Engineer: What surface of the target does the binder cover? The target is a Nudix hydrolase domain-containing protein from Paenibacillus, and the binder is an antibody Fv. Positions count sequentially along each chain, with H: for heavy and L: for light.
Target sequence: MKSNGRGTLSMIIKKRAQAILIENGRLLMVRHFDTTIGQHYWCLPGGGIEQGEMPEQAVVRELQEETGLTVRITDHLGEQYFAGVSHGYAATVTFAAVAVAGTLALGYDPEHADWDVKFLQEVAWRPIDGLLMDKLERYFFRKRKIILR
Starting binder, heavy then light: VH: QVQLVQSGGGVVQPRRSLRLSCAASGFTFNDLASHWVRQAPGKGLEWVAVISYGGGYKYYADSVKGRFTVSRDNSKNTLYLQMNSLRAEDTSVYYCARLDILRDRETGQVQLRVTWGQGTLVTVSS VL: QPVLTQPPSASGSPGQRVTISCSGSSSFNEDYLVNWYQQLPGTAPKLLIYSNDERPSGVPDRFSGSKSGTSASLAISGLQSEDEAVYYCAATNIENLDDRVFGGGTKLTVL

A model of the two together, with the target as the first chain:
Amino acid sequence: MKSNGRGTLSMIIKKRAQAILIENGRLLMVRHFDTTIGQHYWCLPGGGIEQGEMPEQAVVRELQEETGLTVRITDHLGEQYFAGVSHGYAATVTFAAVAVAGTLALGYDPEHADWDVKFLQEVAWRPIDGLLMDKLERYFFRKRKIILR
Amino acid sequence: QVQLVQSGGGVVQPRRSLRLSCAASGFTFNDLASHWVRQAPGKGLEWVAVISYGGGYKYYADSVKGRFTVSRDNSKNTLYLQMNSLRAEDTSVYYCARLDILRDRETGQVQLRVTWGQGTLVTVSS
Amino acid sequence: QPVLTQPPSASGSPGQRVTISCSGSSSFNEDYLVNWYQQLPGTAPKLLIYSNDERPSGVPDRFSGSKSGTSASLAISGLQSEDEAVYYCAATNIENLDDRVFGGGTKLTVL
């Protein structure tokens, strides 16, 4: 057991917090290059929840860092757990949010020697087609509605 | 520029083993995946295996799972494919592919680069 | 794991635009990214397009890729005799690293 007063390391679940923002039929997304898969892909803005940080704080911080927007959380949409540790995270917490300040801009990511599995490349409001809407409803809206705590 | 030189192919009987090698020269980036892709004579491409730079991720196509093992020795810049329990349907030209990135230091933008070996023929016949 | 279907052949005349399709089975969804490879006779494949529509350095801008729904396309404008080759689409799942497939290939003939 490798405890340092915050619990055992084997019991700490690394979590990602992310947000869904929809404006005018468009979803706020970021594009990363992932060195593990060798591909660019679009995903929801977000990032790792830091020690001592609430998931809501992580979302607000990551949205500002990645997209330049200050956001307000409007709903907690749920958590998803993964069998393996993908990109260093075993779980993802998803919120609904709205932009309340700022202008959309690709965030500053000082490319340093610290090997991040992802490089932030682009941020945009992207059209939501039917396949993306079905995915959002299947994983976030329908699941949240069914799994009320 | 990175070059990949493959070796280890040949003619072998069924149920025997072979080890393919893919040696890199020149500059390579850490933390990117390397692949094995094969092509049966007159047929299309088939993905075989992938390994991460550190060796922490190894994945295989269902057709070879349990029989083939991918590995790498980063001190020698060499990728390996150990092929056990070979079958006639494993007859193919085997290509290694190494991924790295080109990064624009001013913008931080990243592009994928893929380098291929010349191909190594493996023939499994009785 | 999806099945990617390509027409076995395509043709065009110099200067024309040719589109090669890549249709995925029902499991081919938004979690898949498409690469395109060119293979000249007797040579290793060459990456033309990755991540649906990205061109690596050194690939002319007359090659372009797109993905919509369960379908992906490679377009080649300003067709040249040197473009005569076999073209493969390939899909990679961003969450399941063992979920990687190639299409059957399309032999492009330049008339």

Analyst: It covers a mixed patch. Strand residues R31, F33, Q39, H40, Y41, F119 and Q121 form the middle, loops around T35 to I37, F82 to H87, L106 to D109 and W115 to D116 surround it, and a helix offers K135. In the starting model, H:V110 packs on target F33 and F119 while its backbone bonds to H40 and Q121. L:D31 pairs with K135, and L:D53 and L:E54 pair with R31. All of this is computation: the structures are predicted, the binding calls are judged from those predicted interfaces, and nothing is measured.

Engineer: The first trial makes three swaps: H: R to I at position 103, L: E to G at position 95 and L: L to S at position 97. Is this variant a stronger or weaker binder than the working design?

Analyst: Weaker, by a large predicted margin, so the start remains the working design. Before the swaps, H:R103 packs on target F119, L:L97 packs on I37, and L:E95 only grazes S86. Afterwards the model can't place the binder with confidence, so there are no new contacts to read and no way to say which swap matters most.

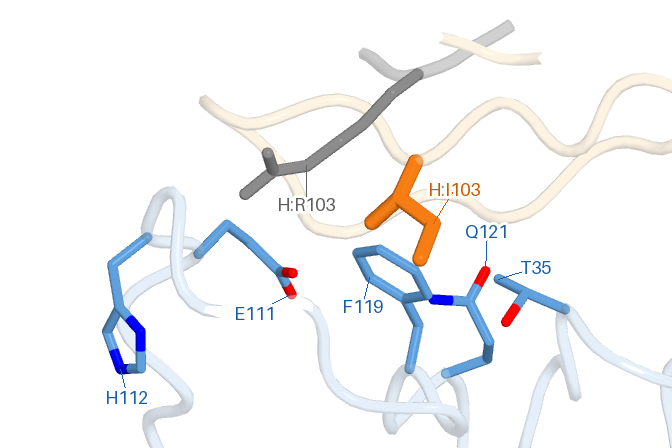
Close-up of H: R to I at position 103, laid onto the earlier design's pose, with the old side chain gray, the new one orange, and target residues T35, E111, H112, F119 and Q121 blue. Dashes in these pictures mark polar contacts in a single prediction; the text goes by what most predictions agree on, which may be fewer bonds.

Engineer: Now H: L to D at position 99, H: R to H at position 103 and L: L to A at position 97. True or false: this variant binds the target less tightly than the working design does.

Analyst: True; it is predicted to bind less tightly, and the working design is unchanged. The binder settles in a different pose. H:L99, which had slight contact with target G38, becomes an aspartate touching nothing steadily. H:H103 loses the packing on F119, and L:A97 keeps only faint contact with M11 and V85. One possible reason is that a charge replaces a greasy side chain at H:99, but the three swaps can't be separated.

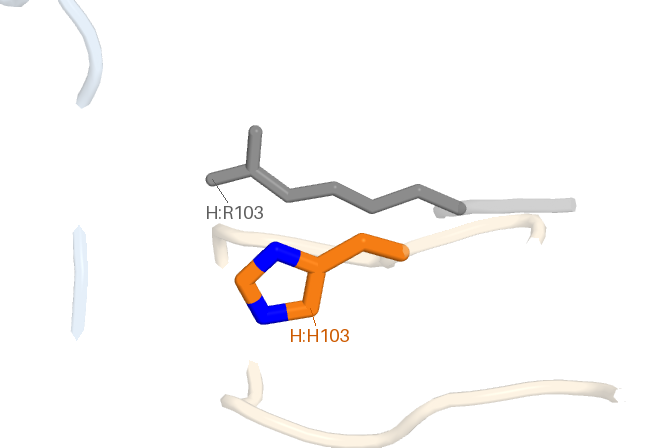
Close-up of H: R to H at position 103, with the old binder laid onto the new pose; no target residue is close enough to be drawn.

Engineer: Next come H: D to G at position 31, H: E to V at position 106 and H: V to P at position 110. Is it correct to say that this variant outperforms the working design?

Analyst: Incorrect; it is predicted to do far worse, and nothing is carried forward. H:D31 had only slight contact with target W115, and H:E106 had none. H:V110 was central, packing on F33, F119 and Q121. The new pose is too uncertain to interpret. Proline's rigid backbone may be the problem at H:110, where backbone bonds were in use, though that is an inference.

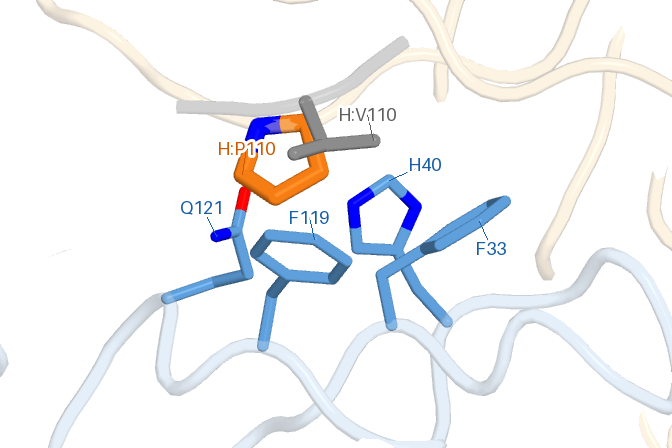
Close-up of H: V to P at position 110, laid onto the earlier design's pose, with target residues F33, H40, F119 and Q121.

Engineer: Take H: D to G at position 31 with H: G to R at position 108. Beneficial, detrimental or neutral?

Analyst: Beneficial, by a plain predicted margin, so both swaps join the working design. H:G108 had only its backbone bond to target Q121. H:R108 keeps that, packs on L106, bonds through its side chain to the backbone of G107 and L120, and forms a salt bridge with D109. Arginine's positive charge plausibly suits that acidic residue. H:G31 makes no steady contact, but the two swaps came together.

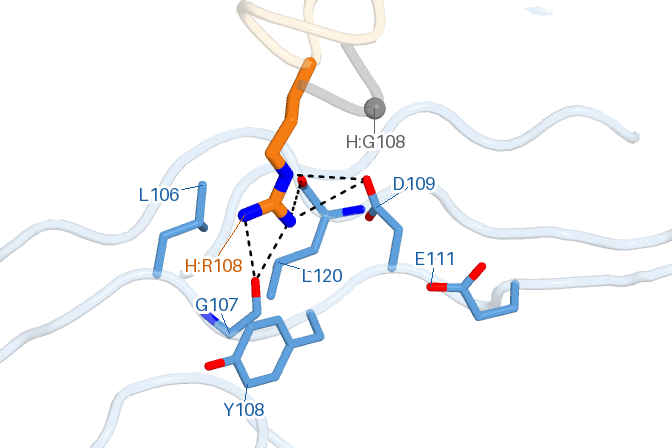
Close-up of H: G to R at position 108, with target residues L106, G107, Y108, D109, E111 and L120.

Engineer: On that design, H: F to Y at position 29 and L: L to N at position 33. Would they tighten or loosen the grip on the target?

Analyst: Neither, by prediction; it comes out about level, and the working design stays. H:29 touches nothing steadily before or after. L:L33 packed on target Q39 and Y41, whereas L:N33 bonds to Q39 and to the backbone of H40. Elsewhere H:R108 loses its salt bridge with D109 and its bond to L120. The new polar bonds may simply offset those losses.

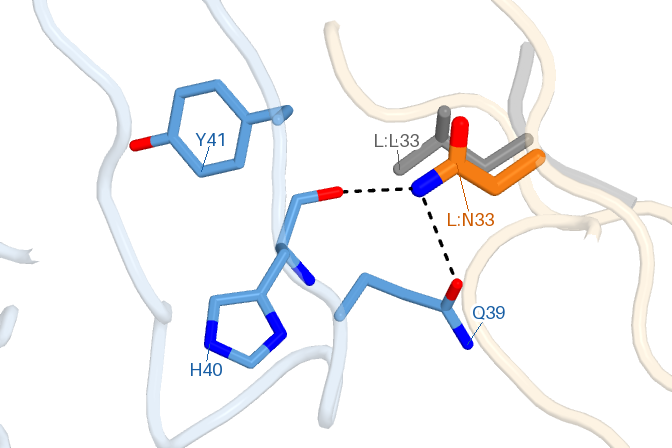
Close-up of L: L to N at position 33, with target residues Q39, H40 and Y41.

Engineer: L: D to N at position 31 and L: Y to I at position 50. Stronger or weaker than the working design?

Analyst: Weaker, and far weaker by prediction; neither swap is kept. L:D31 held a salt bridge with target K135, and L:Y50 had light contact with F33, G38, Q39 and H40. No confident pose emerges for the variant. Asparagine has no charge to pair with K135, which may contribute, but L:Y50 changed too.

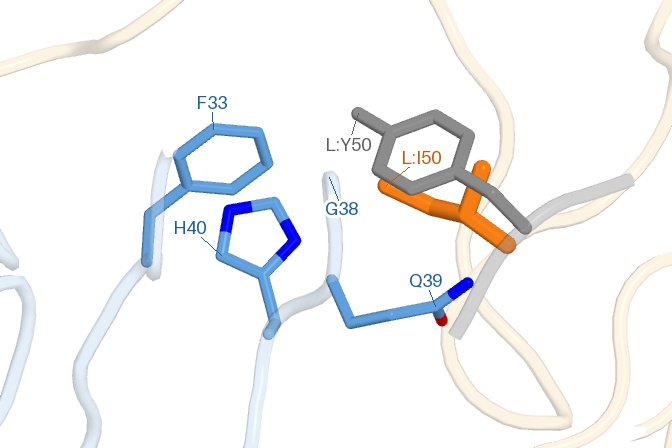
Close-up of L: Y to I at position 50, with target residues F33, G38, Q39 and H40.

Engineer: H: L to A at position 32, H: E to V at position 106, and L: L to N at position 33 again. True or false: this variant binds less tightly than the working design.

Analyst: False; it is predicted to bind more tightly, by a plain margin, and all three swaps are carried forward. H:A32 gives up leucine's packing on target T35, but H:I101 now packs there. H:V106 touches nothing steadily. L:N33 again bonds to Q39 and the backbone of H40, while H:V110 loses its hold on F119 and Q121. The polar bonds may help, yet the same L:33 swap came out level in other company, so the contacts don't settle where the gain arises.

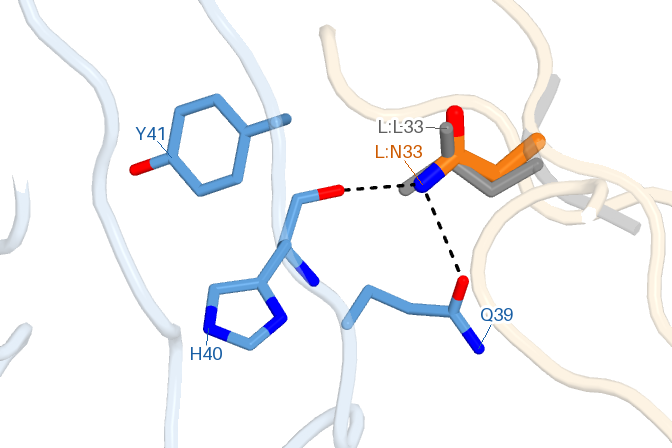
Close-up of L: L to N at position 33, with target residues Q39, H40 and Y41.

Engineer: H: Y to L at position 59 and L: N to L at position 96. Is it correct that this variant outperforms the working design?

Analyst: Incorrect; the two are predicted to be on par, so the working design stays. H:Y59 packed on target T36 and V85, and H:L59 has no steady contact. L:N96 merely brushed G84 and V85, while L:L96 packs on F82. A greasy leucine against that phenylalanine may make up for the lost tyrosine.

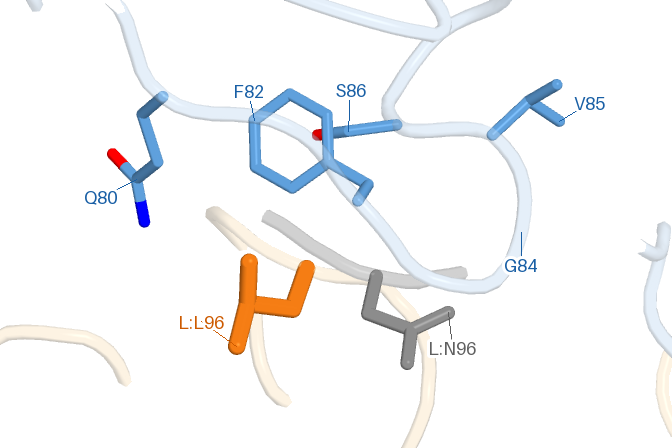
Close-up of L: N to L at position 96, with target residues Q80, F82, G84, V85 and S86.

Engineer: How would you label H: G to Y at position 54 with L: S to A at position 51?

Analyst: Detrimental, by a plain predicted margin; neither is kept. H:Y54 retains the backbone bond to target D116 and adds packing on it. L:S51 had bonded to Q39 and to the backbone of H40 through its side chain. L:A51 keeps its own backbone bond to Q39 and some packing on H40, but alanine has no hydroxyl to replace the rest. That is the likelier cause, not a proven one.

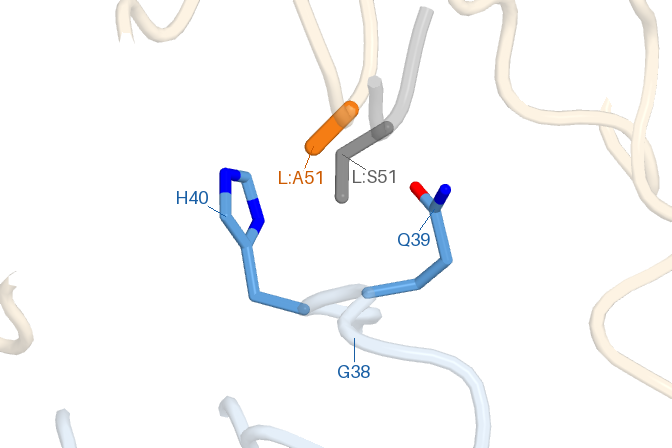
Close-up of L: S to A at position 51, with target residues G38, Q39 and H40.

Engineer: H: G to L at position 54, H: R to Q at position 108 and L: N to R at position 33. Tighten or loosen?

Analyst: Loosen, according to the prediction, and plainly so; the working design holds. H:Q108 still bonds to the loop backbone at target G107 and D109, but loses the salt bridge with D109, as does H:R103. L:R33 keeps its bond to the backbone of H40 and trades the one to Q39 for packing on Q39 and Y41. H:L54 packs on D114 and D116. Glutamine's lack of charge beside D109 is a reasonable suspect among three swaps.

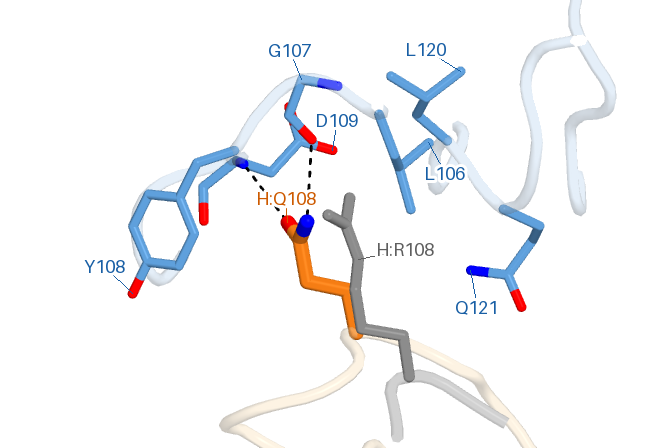
Close-up of H: R to Q at position 108, with target residues L106, G107, Y108, D109, L120 and Q121.

Engineer: H: G to D at position 31, restoring the original residue, and L: L to T at position 97. Stronger or weaker?

Analyst: Neither; it is predicted to be about on par, and the working design stays. H:D31 only grazes target W115, just as glycine does. L:T97 keeps the packing on I37 and H87 and the backbone bond with V85, and adds a side-chain bond to the backbone of H87. Threonine, being partly greasy and partly polar, seems to suit this spot. Bonds to D116 and S86 disappear elsewhere.

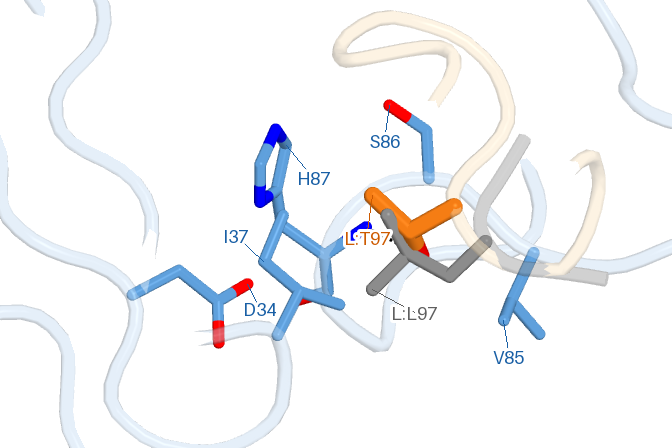
Close-up of L: L to T at position 97, with target residues D34, I37, V85, S86 and H87.

Engineer: H: G to Y at position 31 and L: S to K at position 51. True or false: this binds less tightly than the working design.

Analyst: True, and by a large predicted margin; neither swap is kept. H:G31 had only slight contact with target W115, whereas L:S51 held several bonds to Q39 and H40. The variant has no confident pose. Lysine is much longer than serine and may not fit there, but tyrosine at H:31 is bulky too, so the blame stays shared.

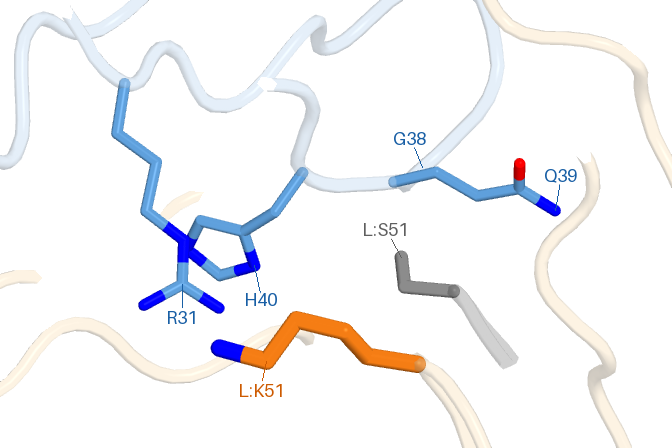
Close-up of L: S to K at position 51, with target residues R31, G38, Q39 and H40.

Engineer: H: G to Y at position 54 and L: L to S at position 97. Is it correct that this outperforms the working design?

Analyst: Incorrect; performance is predicted to be on par, and the working design is unchanged. L:S97 loses leucine's packing on target I37 and H87 and the backbone bond with V85, leaving faint contact. H:Y54 keeps its backbone bond to D116 and packs on W115 and D116. That aromatic packing may offset the loss.

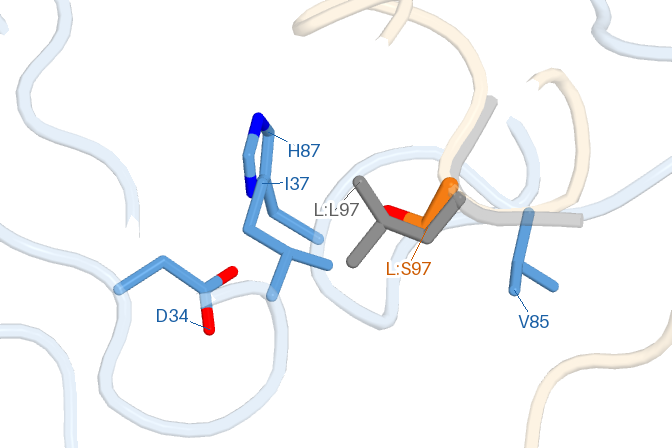
Close-up of L: L to S at position 97, with target residues D34, I37, V85 and H87.

Engineer: H: R to H at position 108, L: E to Y at position 54 and L: T to R at position 92. Which label fits?

Analyst: Detrimental, plainly so by prediction; none is carried forward. The pose shifts. H:H108 keeps the backbone bond to target Q121 and packs on Y108, but loses the salt bridge with D109 and the bonds to G107 and L120. L:Y54 bonds to R31 without the salt bridge glutamate made. L:R92 gains packing on I37 and a bond to H87. Lost charge pairing may outweigh those gains, though the swaps aren't separable.

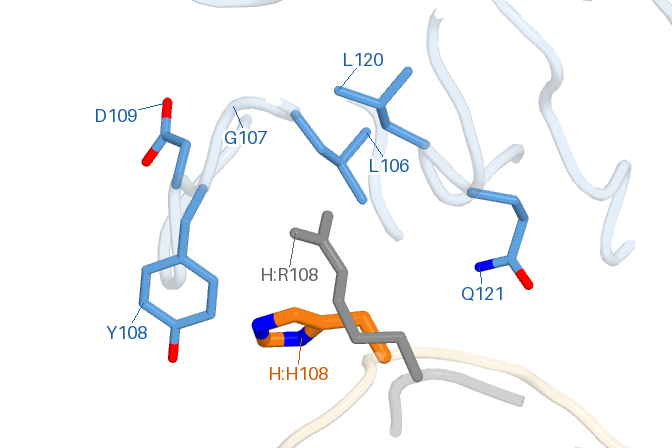
Close-up of H: R to H at position 108, with target residues L106, G107, Y108, D109, L120 and Q121.

Engineer: Which design stands as the overall best?

Analyst: The one carrying H:G31, H:A32, H:V106, H:R108 and L:N33. It is predicted to be far better than the start, with moderate confidence in its interface.
Final binder, heavy then light: VH: QVQLVQSGGGVVQPRRSLRLSCAASGFTFNGAASHWVRQAPGKGLEWVAVISYGGGYKYYADSVKGRFTVSRDNSKNTLYLQMNSLRAEDTSVYYCARLDILRDRVTRQVQLRVTWGQGTLVTVSS VL: QPVLTQPPSASGSPGQRVTISCSGSSSFNEDYNVNWYQQLPGTAPKLLIYSNDERPSGVPDRFSGSKSGTSASLAISGLQSEDEAVYYCAATNIENLDDRVFGGGTKLTVL

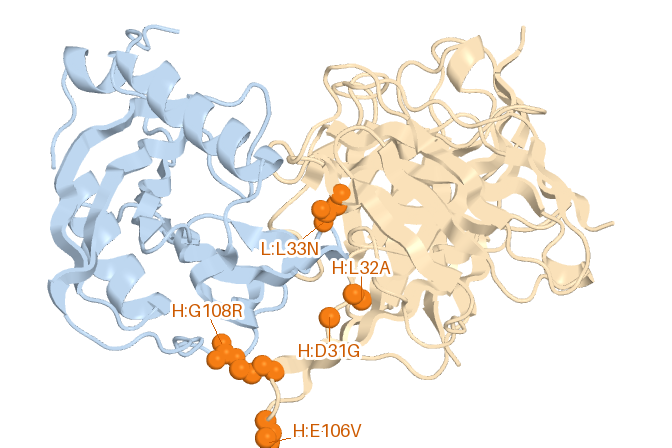
The whole final complex, with the target pale blue, the binder pale orange, and the side chains that differ from the start as orange spheres.

Engineer: So what does this target want from a binder?

Analyst: The predictions favor charge pairing at the edges. Arginine at H:108 and H:103 faces target D109; glutamine or histidine at H:108 appears only in weaker variants, always with other swaps. On the light chain, acids at L:31 and L:54 suit K135 and R31.

Over the middle strand, small polar side chains look best: serine at L:51 and asparagine at L:33, both bonding to Q39 and H40. Avoid alanine or lysine at L:51, with the caution that each was tried beside another swap. Greasy contact still matters: H:I101 and H:V110 pack on F33, and proline at H:110 is a risk.

Other positions are forgiving. L:97 accepts threonine or serine in some company, H:54 accepts tyrosine, and H:31 takes glycine or aspartate about equally. Spend changes there, and protect the charged and hydrogen-bonding positions first.